The target is the bacterial ATP-dependent Clp protease adapter protein ClpS: MGASTSTIQKTRVKVKEPKRYKVIMHNDDFTSMEFVIFVLMNIFNKNEMEANDLMMKVHKGGSAIVGTYSYDIAKSKMEKTTALARQEGFPFKVTIEVV

The starting design is a 94-residue minibinder: MDEEIVRRWVEALRKLASLPIDKAIDAYSEYSKEFNLEVPAEESMELMEEAVERIGDKELEEILEVLYKAAPTRIIAHGLFTLLSVIYKKRRRQ

The site is largely helical. Binder helix 5 lies along target E34, I37, F38, M41 and E48, while helices 2 and 3 reach the target's F30 loop, M33, M56 and H59. All structures and binding changes here come from computational prediction, not measurement. Each step mutates the template, the best design so far, and only a mutation that improves on it is carried forward.

The first step, L37E, replaces a helix 2 leucine that rests against target F30. Under this mutation, predicted binding is far worse. The variant cannot be placed reliably on the target, plausibly because a carboxylate is a poor partner for a nonpolar ring.

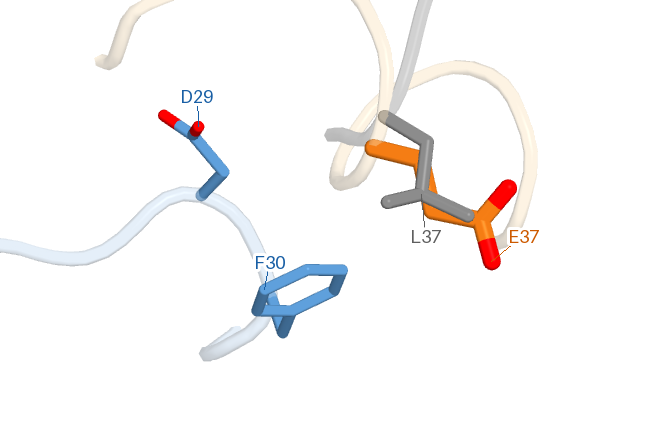
L37E is overlaid on the template's pose near target D29 and F30, with the old side chain gray, the new one orange and target residues blue. In every panel, a dashed line is a polar contact in that particular model; the description keeps to bonds found in a majority of the models.

L80V shortens a helix 5 side chain that touches target E34. It may render the binder less potent than the template, and its predicted position is uncertain. Valine's shorter reach and lower helix propensity could both contribute.

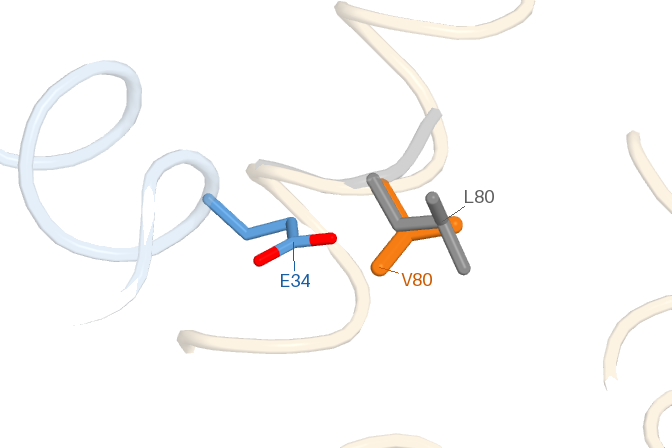
L80V is shown beside target E34.

H78N exchanges a helix 5 ring, which lies against target F38, for a small amide. Bearing it, the binder is predicted to bind far less strongly. No dependable arrangement emerges, suggesting that contact between the rings matters.

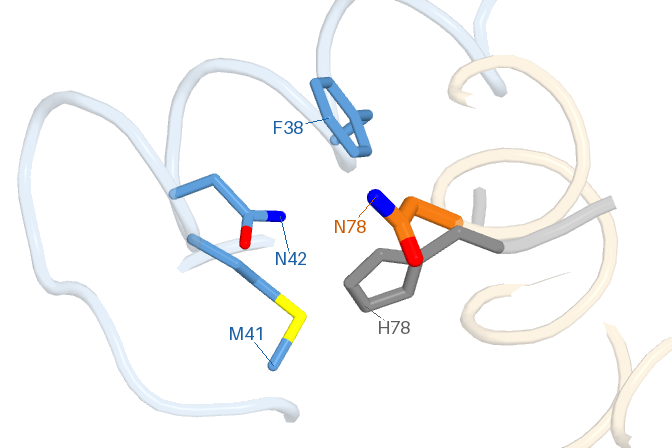
H78N is overlaid on the template's pose near target F38, M41 and N42.

L83Q puts an amide where a helix 5 leucine meets target I37. The prediction is that it disfavors complex formation. Glutamine still touches I37, and binder I76 and H78 gain contacts with target E34 and M41, respectively, so the contacts do not explain the decline. Partly burying a polar group may be the cost.

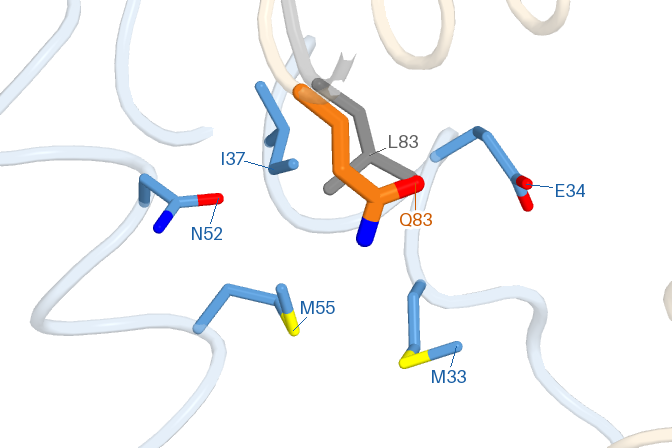
L83Q is shown among target M33, E34, I37, N52 and M55.

L83K offers target I37 a lysine in place of the same leucine. Modelled binding is far worse, with no well-defined complex. Removing water from a charge costs more than removing it from an amide, which may be why lysine fares so poorly.

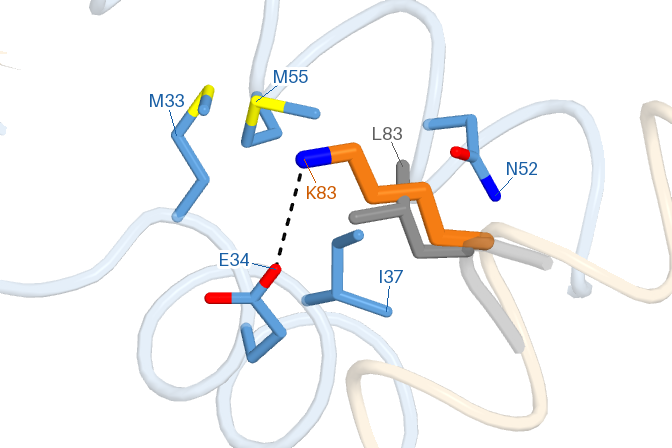
L83K is shown among target M33, E34, I37, N52 and M55.

I75W enlarges a helix 5 residue that touches target F38, L84 and E88. It is predicted to make the binder far more potent, and the variant becomes the template. The indole contacts target E34, F35, F38, E88 and F90 and hydrogen-bonds to E88. Binder N36, I76 and L83 gain contacts with target S32, E34 and M33, respectively, while binder K33 leaves target F90 and hydrogen bonds from binder N36 and S44 are lost. A broad ring with an NH donor seems to suit this aromatic, acid-edged pocket well enough to outweigh those losses.

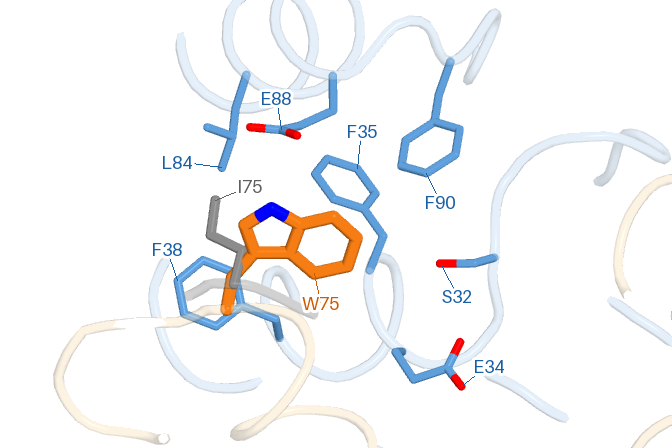
I75W is shown with target E34, F35, F38, L84, E88 and F90.

S44Y replaces a small helix 3 residue that sits against target M33. With this substitution, the binder is expected to bind much less strongly. Its placement becomes unreliable, perhaps because there is no room for a ring beside the methionine.

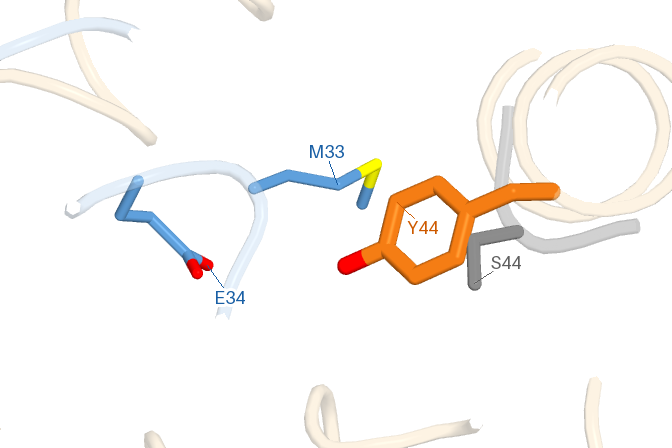
S44Y is overlaid on the template's pose near target M33 and E34.

W75P substitutes proline for the tryptophan lying among target F35, F38 and F90. In the prediction, it strongly disfavors complex formation. Proline touches only F38. It probably leaves the pocket mostly empty, and it has no donor for target E88.

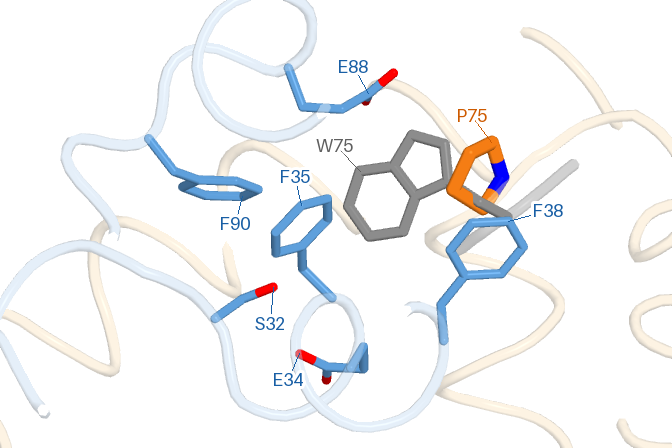
W75P is shown with target E34, F35, F38, E88 and F90.

V86Q alters a helix 5 valine nestled against target E48, M49 and N52. Under V86Q, computed binding is far worse, and the binder has no clear position. Despite the polar neighbors, this spot may need a compact nonpolar group.

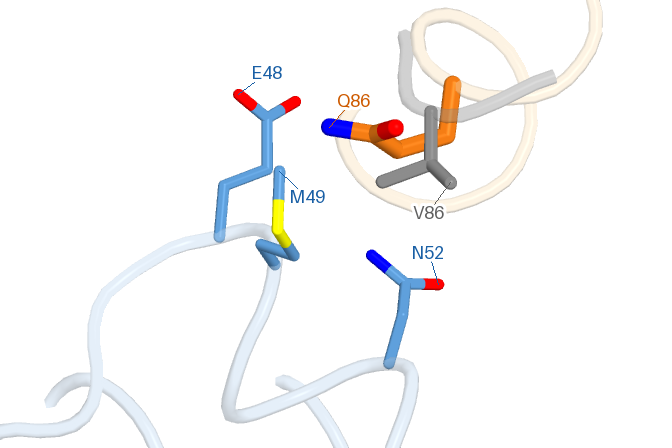
V86Q is shown beside target E48, M49 and N52.

K89Y changes the helix 5 lysine that forms a salt bridge with target E48. It is predicted to leave the binder far less potent. No trustworthy complex results, and the likely cause is that neutral tyrosine cannot replace the charge pair.

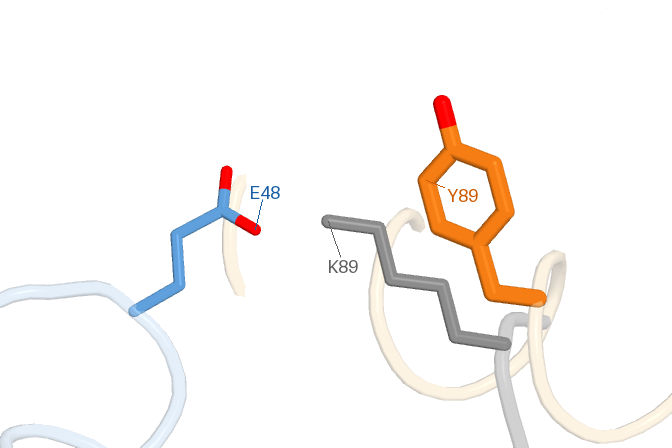
K89Y is shown beside target E48.

G79M adds a side chain where helix 5 only grazes target E34, I37 and F38. Bearing methionine, the binder is modelled as binding far less strongly, without a settled orientation. Glycine's sparse contacts may reflect a close approach between helices, with little space to fill.

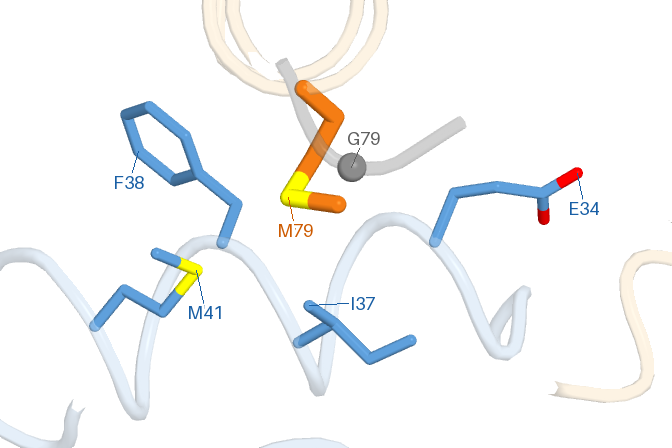
G79M is shown among target E34, I37, F38 and M41.

H78Y revisits the histidine, which in this template touches target F38 and hydrogen-bonds to target N42. The mutation is predicted to favor complex formation and joins I75W in the template. Tyrosine keeps both interactions and also presses against target M41 and N42. Together with the asparagine result, this suggests that the position rewards a large ring with a polar group.

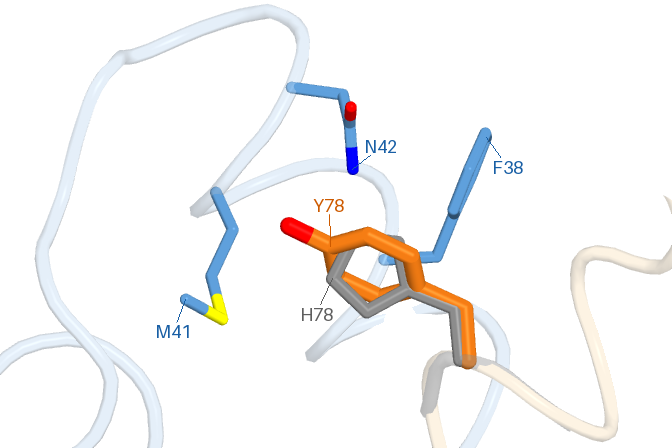
H78Y is shown beside target F38, M41 and N42.

G79A adds just a methyl group to the glycine, now in faint contact with target E34 and I37. Predicted binding is far worse. Alanine touches E34, and binder Y78 loses its hydrogen bond to target N42. Even a methyl may push the helices apart, consistent with the methionine result.

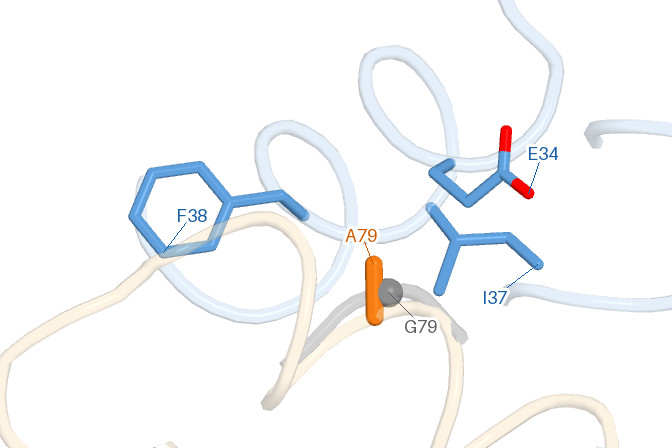
G79A is shown among target E34, I37 and F38.

L80N places an amide at a leucine that now only brushes target E34. It may make the binder far less potent, according to a prediction that leaves the complex poorly defined. So slight a contact does not explain the loss. Asparagine, like valine, is smaller than leucine and less suited to helices, so the binder's own fold may suffer.

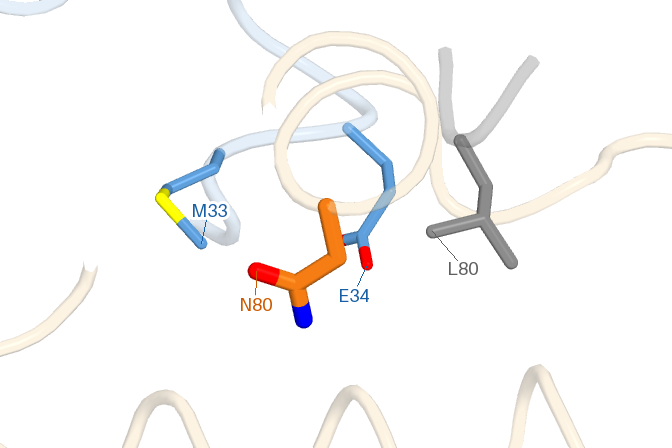
L80N is overlaid on the template's pose near target M33 and E34.

W75P is next made with Y78 present, replacing the indole that spans the target's aromatic pocket and bonds to E88. The resulting binder is expected to bind far less strongly. Proline reaches target F38 and E88. Binder I76 picks up target F35 and F90, and binder K33 also meets F90, while binder V86 loses target N52. These neighbors apparently cannot stand in for the indole.

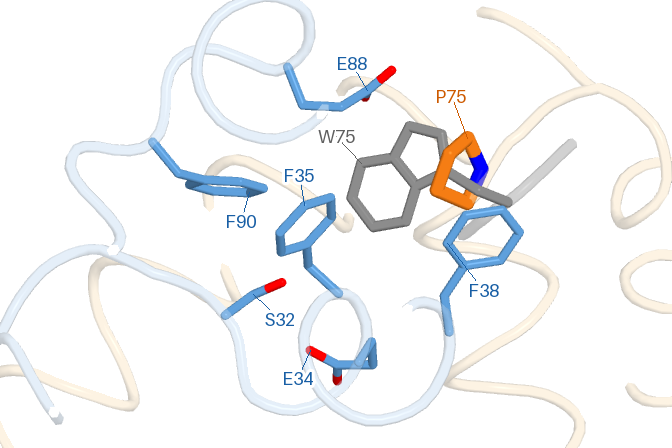
W75P is shown among target S32, E34, F35, F38, E88 and F90.

E42S shortens a helix 3 glutamate at the fringe of target H59 and K60. Computation suggests that it favors complex formation, and it enters the template. S42 makes a backbone hydrogen bond with K60. Although glutamate might seem the natural partner for lysine, it was hardly engaged, and the smaller residue may let the main chain settle closer.

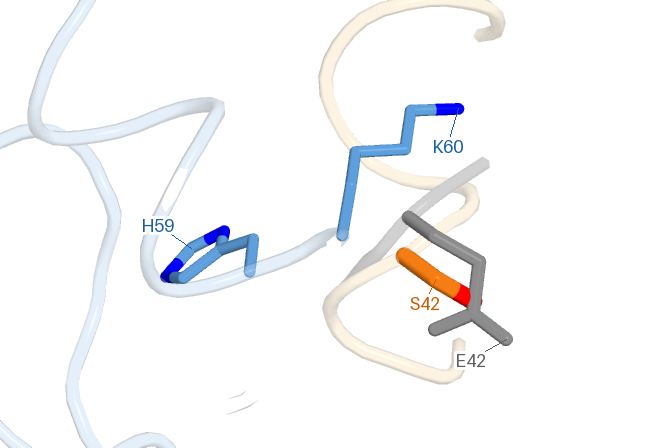
E42S is shown beside target H59 and K60.

On the template carrying S42, W75P again exchanges the residue that contacts target E34, F35, F38, E88 and F90. Under it, predicted binding is far worse. Proline retains only F38 and E88. Binder Y28 and S32 gain contacts with target E34, and binder K33 with target F90, but binder N36 leaves target S32 and binder A41 loses its backbone hydrogen bonds to target D29 and H59. Vacating the pocket seems to shift even distant parts of the interface.

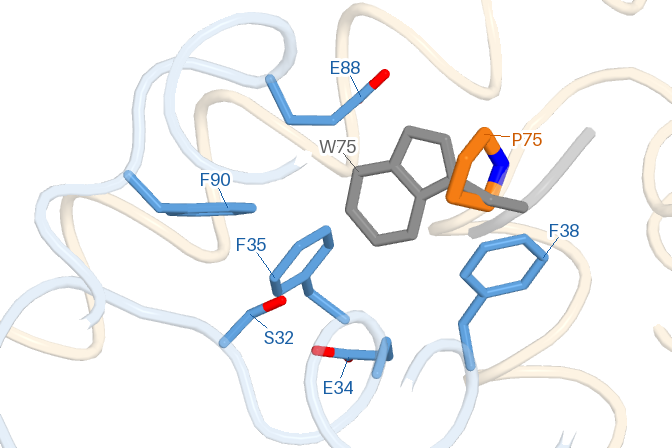
W75P is shown near target E34, F35, F38, E88 and F90.

The best design carries I75W, H78Y and E42S, and is predicted to bind far better than the start: MDEEIVRRWVEALRKLASLPIDKAIDAYSEYSKEFNLEVPASESMELMEEAVERIGDKELEEILEVLYKAAPTRWIAYGLFTLLSVIYKKRRRQ

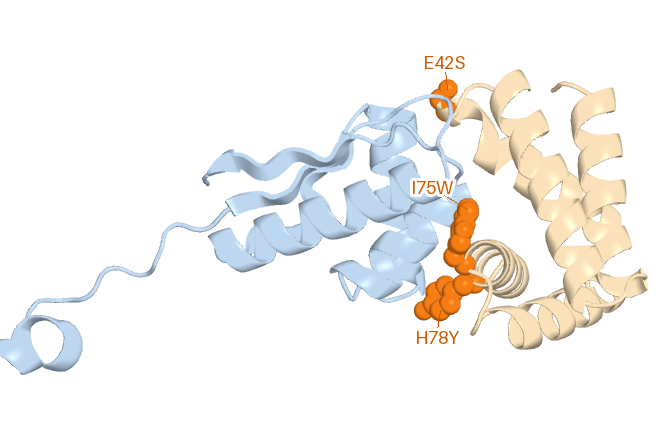
The whole final complex is shown with the target pale blue, the binder pale orange and the side chains that differ from the start as orange spheres.

Against ClpS, the predictions favor a binder anchored by aromatic residues on helix 5. Tryptophan at 75 fills the pocket of target F35, F38 and F90 and donates a hydrogen bond to E88, while tyrosine at 78 covers target F38 and M41 and bonds to N42. Along the same helix, they favor glycine at 79, leucine at 80 and 83, compact valine at 86, and lysine at 89 opposite target E48.

On the other helices, they favor nonpolar leucine at 37 against target F30, and small serines at 42 and 44, near target K60 and M33. They argue against proline at 75, a small amide at 78, added bulk at 44 or 79, smaller helix-weakening residues at 80, polar or charged replacements at 37, 83 and 86, and giving up the salt bridge at 89.